# Reshaping a minibinder against a Kribbella DUF3168 protein

The surface this binder covers, on a DUF3168 domain-containing protein from Kribbella, spans the end of a helix and several neighbouring strands. It mixes prolines, alanines and aromatic rings with polar and charged side chains. The binder is a helical miniprotein of 90 residues. All structures and binding effects here, however plausible, are computed rather than measured.

Target sequence: MSFLATRQALADAASTVPGVKGYTTKPNTVSPGDAWPLIGSIERGPAYAFQVTWRVLVILSGNEDTAIEQLDELTDPLFAAINPVAFVDRADLTKTDGDLFAISITCRSE

Starting binder: SLLGIFKGKKVSKEVQRLTIELWEQVQKELKDSPFFEGIEIRFNEIVKSNSKTVKEAIRRFIVRAYMASEYLSEKGRKLIEKASEAILKE

Predicted structure:
């Protein structure tokens, strides 16, 4: 599967989670619940096949307390939705450039 | 026999055997874990494959199992290594 096809599959997978709308790239206007994958590193894995690291960002609303509640609600369904497409390594609570909290899901595709 | 999934597909018997051994080991060790579904999906792509796609499907399966290797026994990790070495000769 191509990198662009994987990117689309990650966006589609995120969209299956209630309250989350997946895009292949960052939308022009970002709203809570918007999600998009970022390609990170590419390296050779076993059998000389590529192993591609992605971060799927999911935009949250509110202050840190409210963001933690959303993290608690969304982590399990996001892991379940993304894991068939790309091996999920971890989730982090982070801030974007616009001072919105976000979930950053680190995952690997083959 | 699970080796029957390779009938009519152009891939060596060594790779076929190691792929099945790895799959059986993954089922034994990871079937109840959250990692199993992703590996199972890749194995099913091998089953659906033809001679043009079987080698790439096998590589994808090996890589996906490798991503879960810290949750596998030494036996499971060695099977990944052996399968990786074998498919490189294809």
């Amino acid at each position: 599967m191509s990198f662009l096809a994987t990117r689309q599959a990650l966006a589609d997978a995120a969209s299956t989670v209630p309250g989350v709308k997946g895009y292949t790239t960052k939308p022009n206007t970002v709203s809570p619940g918007d999600a998009w994958p970022l390609i990170g590193s590419i390296e050779r894995g076993p059998a000389y096949a590529f192993q591609v690291t992605w971060r799927v960002l999911v935009i949250l609303s509110g202050n840190e307390d409210t963001a933690i509640e959303q993290l608690d609600e969304l982590t399990d369904p996001l892991f379940a939705a993304i894991n068939p497409v790309a091996f999920v390594d971890r989730a982090d609570l982070t801030k974007t450039d616009g001072d919105l909290f976000a979930i950053s899901i680190t995952c690997r595709s083959e | 026999s699970l080796l029957g999934i390779f009938k009519g597909k152009k891939v060596s018997k060594e790779v076929q055997r190691l792929t099945i051994e790895l799959w059986e080991q993954v089922q034994k060790e990871l079937k109840d874990s959250p990692f199993f579904e992703g590996i199972e999906i890749r194995f099913n792509e091998i089953v659906k494959s033809n001679s043009k796609t079987v080698k790439e499907a096998i590589r994808r399966f090996i890589v996906r199992a490798y991503m879960a290797s810290e949750y596998l026994s030494e036996k499971g990790r060695k099977l990944i290594e052996k399968a990786s070495e074998a498919i490189l000769k294809e």

At the outset, binder Phe35, Arg64, Met67 and Ala68 surround target Phe87. Binder Arg42 and Arg60 form salt bridges with target Glu110, while binder Leu88 rests on target Ala47 and Tyr48.

Every replacement is in the binder. Each mutant is built from and compared with the template, the best design so far.

## Met67 to Asp, Leu88 to Phe

How would Met67 to Asp and Leu88 to Phe change the interaction with the target?

Prediction: They would weaken it greatly.

Met67 lies across target Gln51, Phe87, Arg108, Ser109 and Glu110. Aspartate gains a hydrogen bond to target Gln51 and a salt bridge to Arg108 but covers less surface, and these bonds may not repay the cost of burying a charge. Phe88 also loses target Ala47.

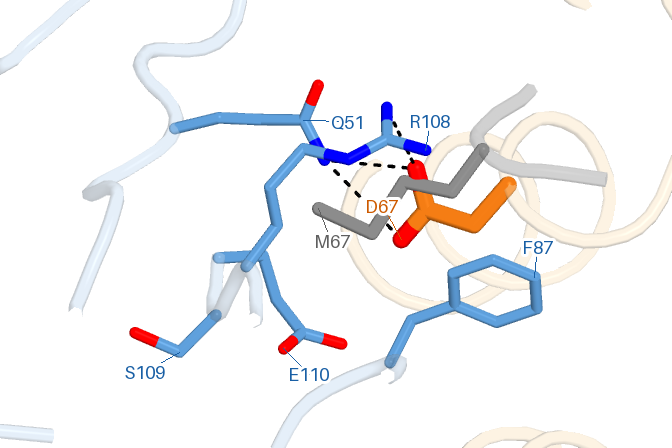
Met67 to Asp near target Gln51, Phe87 and Arg108, with the old side chain gray, the new one orange and target residues blue. Dashes in these pictures mark polar contacts in a single prediction; the description keeps to bonds found in a majority of the models.

## Arg42 to Leu, Arg64 to Met

Do Arg42 to Leu and Arg64 to Met make this a weaker binder?

Prediction: Yes, far weaker.

Arg42 hydrogen-bonds to the backbone of target Pro84 and Val85, and Arg64 to target Asn83. Neither new side chain can donate those bonds, and the mutant finds no reliable binding position, possibly for want of a polar anchor.

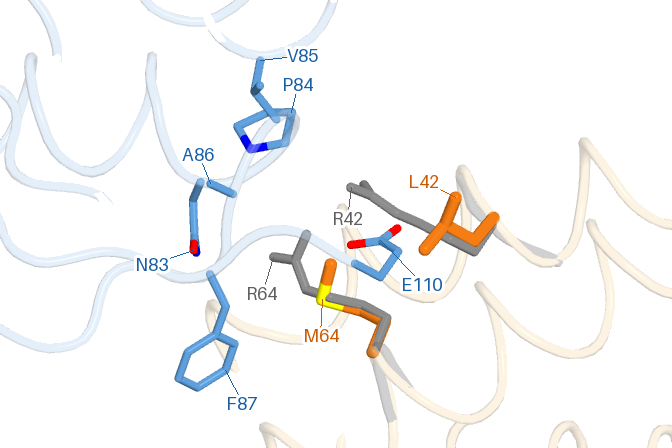
Arg42 to Leu and Arg64 to Met, overlaid on the template's pose near target Asn83, Pro84 and Glu110.

## Glu37 to Leu, Arg60 to Lys

True or false: Glu37 to Leu with Arg60 to Lys weakens binding.

Prediction: False; modelled binding barely shifts.

Leu37 settles against target Pro84, which glutamate only grazes. Lys60 still touches target Glu110 but loses the salt bridge. The effects may cancel, or both may be small. The template stays.

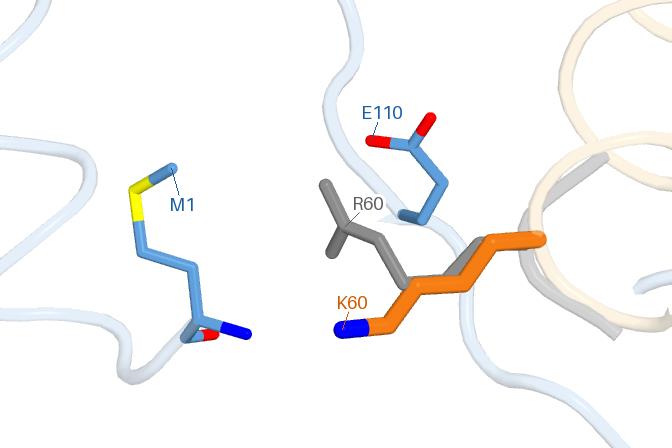
Arg60 to Lys near target Met1 and Glu110.

## Val63 to Ala, Leu88 to Ile

How would Val63 to Ala and Leu88 to Ile change the interaction?

Prediction: They would strengthen it, and this mutant becomes the template.

Ala63 gives up target Pro46 but keeps Glu110, and Ile88 retains target Ala47 and Tyr48. Meanwhile, binder Arg64 gains contact with target Ala86 and Glu110, and binder Glu37 with target Pro84. A smaller residue at 63 may let the helix settle, though either replacement could be responsible.

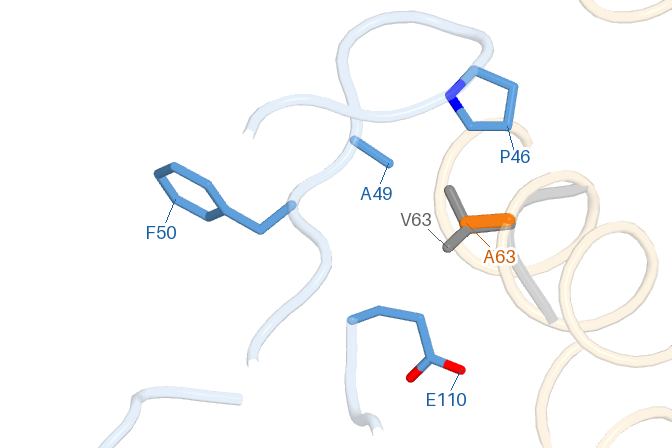
Val63 to Ala near target Pro46 and Glu110.

## Ile41 to Phe, Arg59 to Glu

Do Ile41 to Phe and Arg59 to Glu weaken binding?

Prediction: Yes, by a wide margin.

Ile41 touches target Pro84, whereas phenylalanine finds no lasting contact. Glu59 stays on target Ala47 but reverses the charge. Binder Arg42 and Arg64 lose their hydrogen bonds to the target backbone, which probably outweighs a new one from binder Ser84 to target Ala47.

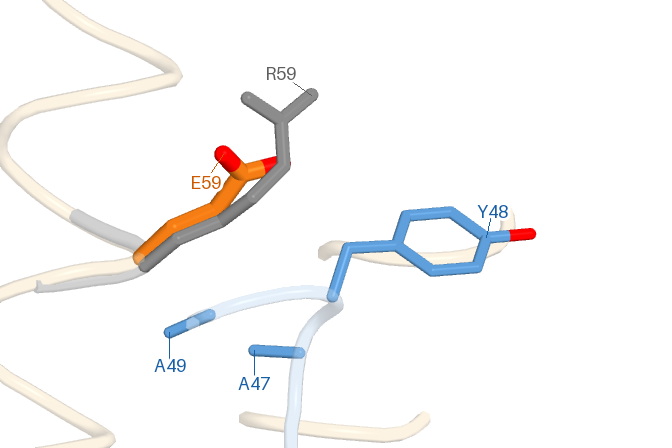
Arg59 to Glu near target Ala47, Tyr48 and Ala49.

## Arg60 to Leu, Arg64 to Tyr

True or false: Arg60 to Leu with Arg64 to Tyr makes a weaker binder.

Prediction: True, it is expected to be much weaker.

In the template, both arginines form salt bridges with target Glu110. Their neutral replacements cannot, and no dependable pose emerges. Removing both charges at once may leave that glutamate poorly compensated.

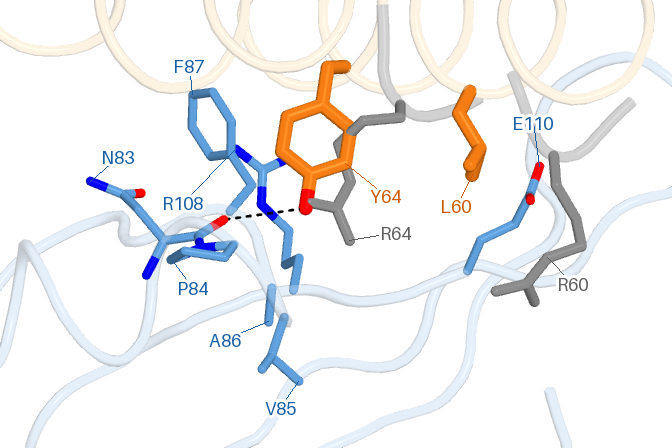
Arg60 to Leu and Arg64 to Tyr with target Asn83, Phe87 and Glu110.

## Glu37 to Phe, Ile88 to Ser

What would Glu37 to Phe and Ile88 to Ser do to the interaction?

Prediction: They would weaken it.

Phe37 touches target Pro84, as glutamate does. Small, polar Ser88 keeps target Tyr48 but releases Ala47, and binder Arg64 loses target Ala86 and Glu110. Thinner hydrophobic packing at position 88 is a plausible cause.

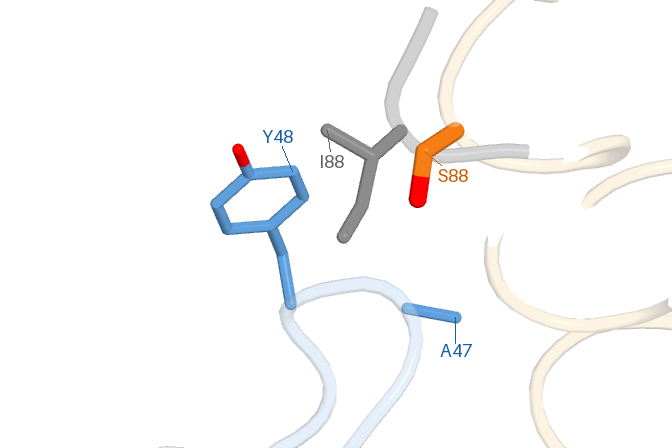
Ile88 to Ser beside target Ala47 and Tyr48.

## Glu37 to Met, Ala63 to Leu

Do Glu37 to Met and Ala63 to Leu make this a weaker binder?

Prediction: Yes, weaker.

Met37 stays on target Pro84. Leu63 keeps target Glu110 and adds Pro46, Ala49 and Gln51, but binder Arg64 no longer packs against that glutamate. More contact need not mean a better fit: leucine may prop the surfaces apart.

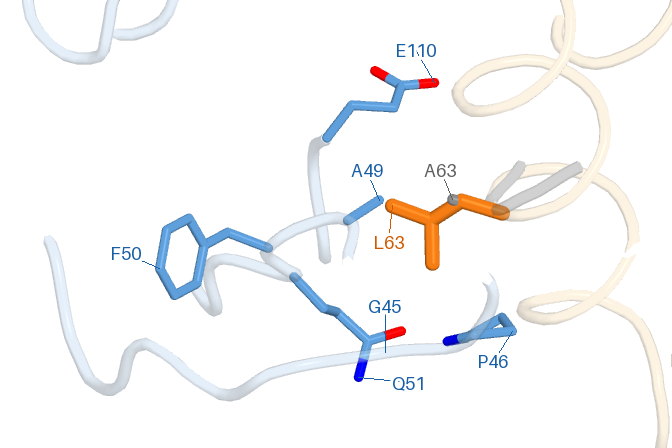
Ala63 to Leu among target Pro46, Ala49, Gln51 and Glu110.

## Phe35 to Asp, Met67 to Phe

True or false: Phe35 to Asp with Met67 to Phe weakens binding.

Prediction: True, computed binding is weaker.

Phe67 meets the same target residues as methionine. Asp35 still touches target Phe87, but offers a carboxylate in place of a ring, probably a poor match for an aromatic surface. Binder Arg64 also loses its salt bridge to target Glu110.

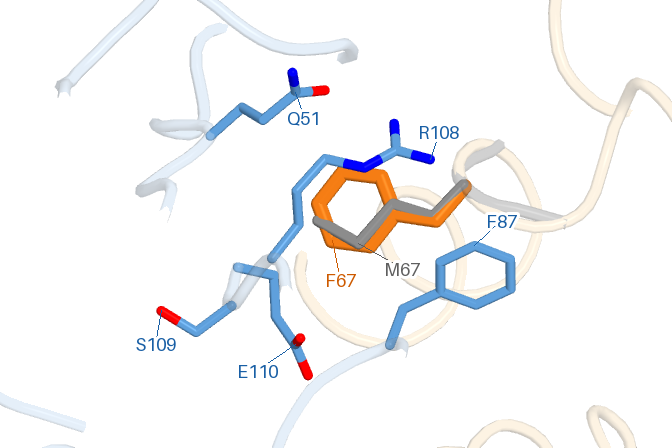
Met67 to Phe near target Gln51, Phe87 and Arg108.

## Lys55 to Leu, Ala65 to Val

How would Lys55 to Leu and Ala65 to Val change the interaction?

Prediction: They likely wouldn't change it.

Neither position makes sustained contact with the target before or after, so the extra hydrophobicity presumably has nothing there to act on. The template is unchanged.

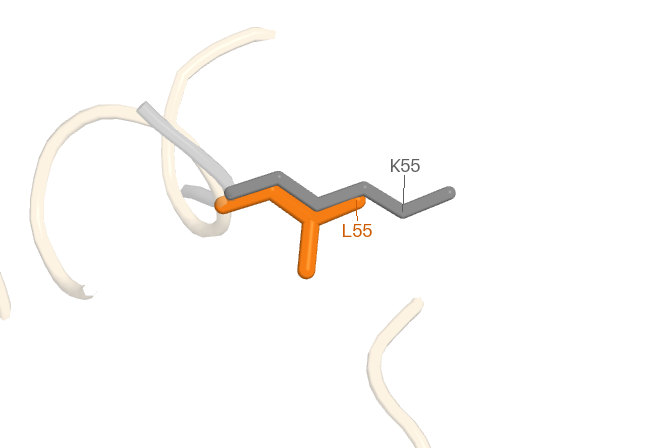
Lys55 to Leu, with no target residue close enough to draw.

## Phe35 to Ser, Arg64 to Phe

Do Phe35 to Ser and Arg64 to Phe make this a weaker binder?

Prediction: Yes, far weaker.

Ser35 remains beside target Phe87 with much less surface to offer. Phe64 touches only target Ala86, giving up arginine's contacts with target Asn83, Phe87 and Glu110. The target's ring thus loses cover from two positions at once, which may explain the drop without singling out either.

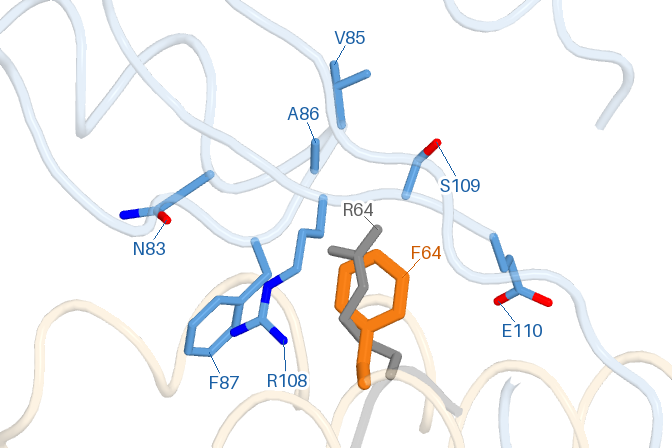
Arg64 to Phe near target Asn83, Ala86, Phe87 and Glu110.

## Met67 to Ile, Ala68 to Lys

True or false: Met67 to Ile with Ala68 to Lys makes a weaker binder.

Prediction: True, it is expected to be weaker.

Ile67 lacks methionine's contact with target Glu110. Lys68 still touches target Phe87 but brings a positive charge near target Arg108, where repulsion is likely. Binder Arg42 also loses its hydrogen bonds to the target backbone, although others form nearby.

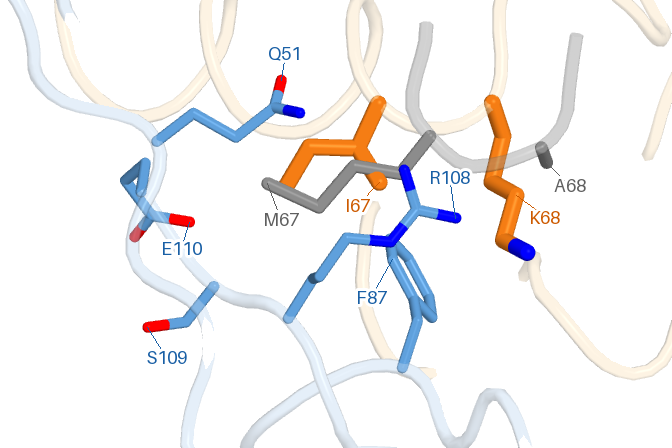
Met67 to Ile and Ala68 to Lys near target Phe87, Arg108 and Glu110.

## Arg64 to Phe, Ala65 to Val

How would Arg64 to Phe and Ala65 to Val change the interaction?

Prediction: They would strengthen it, and both enter the template.

Phe64 gives up arginine's polar bonds but, with binder Phe35 present, now lies against both target Ala86 and Phe87. Binder Arg60 gains a hydrogen bond to the backbone of target Met1, while binder Ile41 leaves target Pro84. Val65 makes no lasting target contact, so aromatic packing is the likelier explanation. This also casts suspicion on Ser35 in the earlier Phe64 mutant.

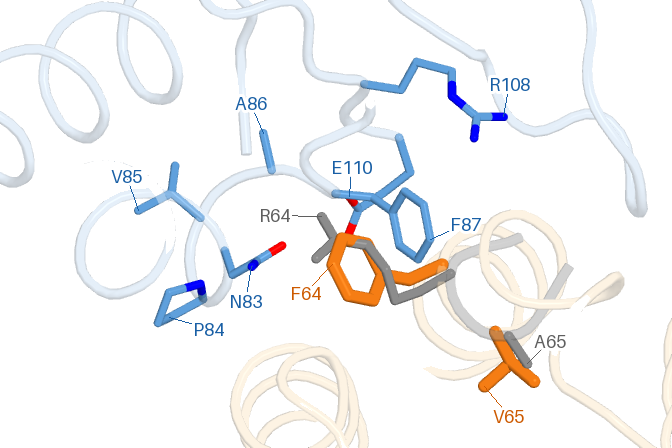
Arg64 to Phe and Ala65 to Val with target Ala86, Phe87 and Glu110.

## Arg42 to Lys, Arg60 to Pro

Do Arg42 to Lys and Arg60 to Pro weaken binding?

Prediction: Yes, severely.

The mutant cannot be placed on the target with confidence. Lysine keeps the charge but may not bridge target Pro84, Val85 and Glu110 as arginine's forked tip does. Proline removes the side chain that reaches target Met1 and Glu110, and may distort the binder's helix.

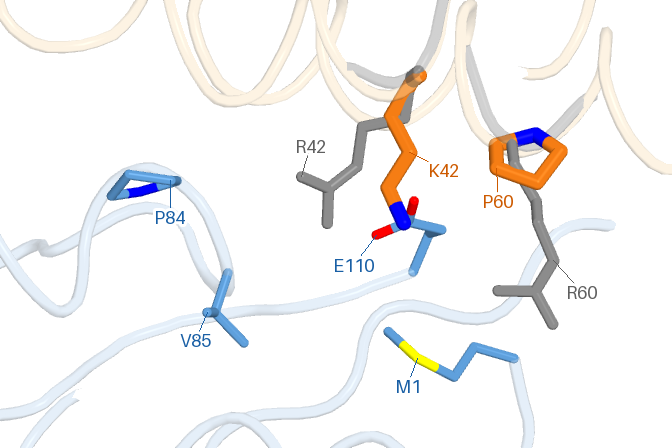
Arg42 to Lys and Arg60 to Pro, overlaid on the template's pose near target Met1, Pro84, Val85 and Glu110.

## Arg59 to Glu, Ala68 to Asn

True or false: Arg59 to Glu with Ala68 to Asn weakens binding.

Prediction: True, modelled binding is far weaker.

Arg59 rests on target Ala47, and Ala68 on target Phe87. Asparagine may crowd that ring, and added negative charge may suit a site containing target Glu110 poorly. With no trustworthy pose, contacts cannot confirm either idea.

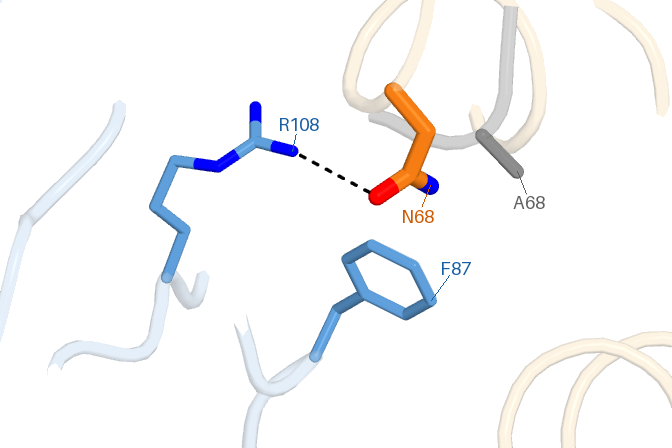
Ala68 to Asn with target Phe87 and Arg108.

## Phe35 to Met, Glu37 to Tyr

What would Phe35 to Met and Glu37 to Tyr do to the interaction?

Prediction: They would weaken it greatly.

Met35 keeps target Phe87 and Tyr37 keeps target Pro84. Binder Arg60 loses its hydrogen bond to target Met1, but binder Ile41 and Ser84 gain contacts. These shifts do not explain so large a drop, though losing the ring at 35 may matter.

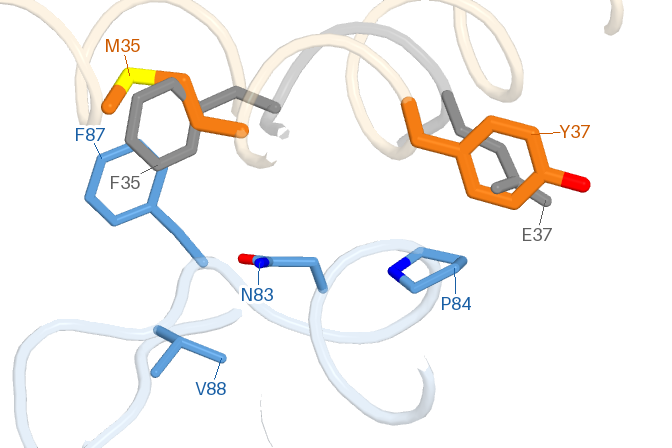
Phe35 to Met and Glu37 to Tyr near target Asn83, Pro84 and Phe87.

## Glu37 to Val, Met67 to Phe

Do Glu37 to Val and Met67 to Phe make this a weaker binder?

Prediction: No, a stronger one, which becomes the template.

Val37 touches target Asn83 as well as Pro84, and Phe67 covers methionine's patch with a rigid ring. Binder Pro34 forms a backbone hydrogen bond to target Asn83 and binder Ile41 returns to target Pro84, although binder Arg59 leaves target Ala47 and the bond to target Met1 is lost. Both replacements may improve the fit, and the earlier Phe67 mutant may have suffered from Asp35 or its different neighbours.

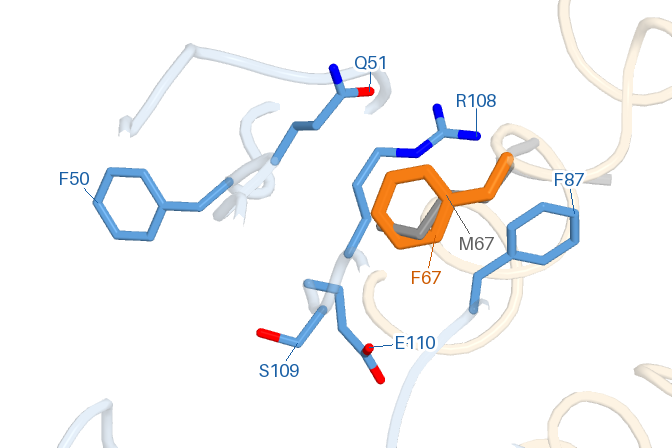
Met67 to Phe near target Gln51, Phe87, Arg108 and Glu110.

## What this target wants from a binder

The best design carries Glu37 to Val, Val63 to Ala, Arg64 to Phe, Ala65 to Val, Met67 to Phe and Leu88 to Ile. Its predicted binding is far better than the starting binder's, and its interface is modelled with confidence.

Final binder: SLLGIFKGKKVSKEVQRLTIELWEQVQKELKDSPFFVGIEIRFNEIVKSNSKTVKEAIRRFIAFVYFASEYLSEKGRKLIEKASEAIIKE

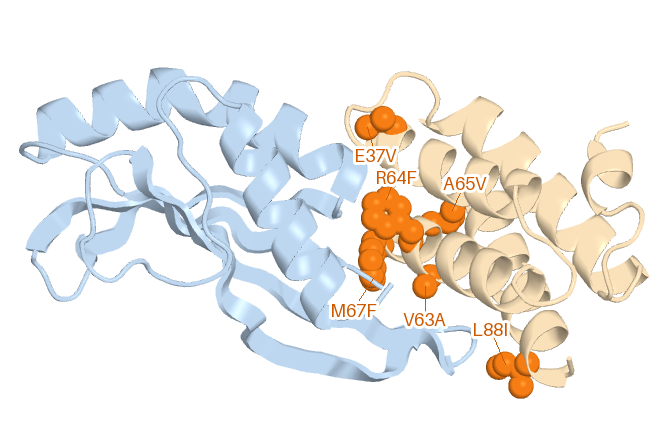
The final complex, with the target pale blue, the binder pale orange and side chains that differ from the start as orange spheres.

Because replacements come in pairs, the lessons for single positions are inferences. The predictions favor an aromatic cluster around target Phe87, formed by binder Phe35, Phe64, Phe67 and Tyr71, with small alanines at 63 and 68. At the edges they favor branched hydrophobic side chains: binder Val37 and Ile41 on target Pro84, and binder Ile88 on target Ala47 and Tyr48.

They also favor keeping polar anchors. Binder Arg42 bonds to the backbone at the end of the target helix and joins binder Arg60 in pairing with target Glu110. Lysine appears tolerable at 60.

The changes to avoid, by these predictions, are removing the binder's ring at 35, its arginine at 42 or its positive charge at 60, placing acids at 59 or 67, enlarging 41, 63 or 68, and shrinking 88 to a polar residue.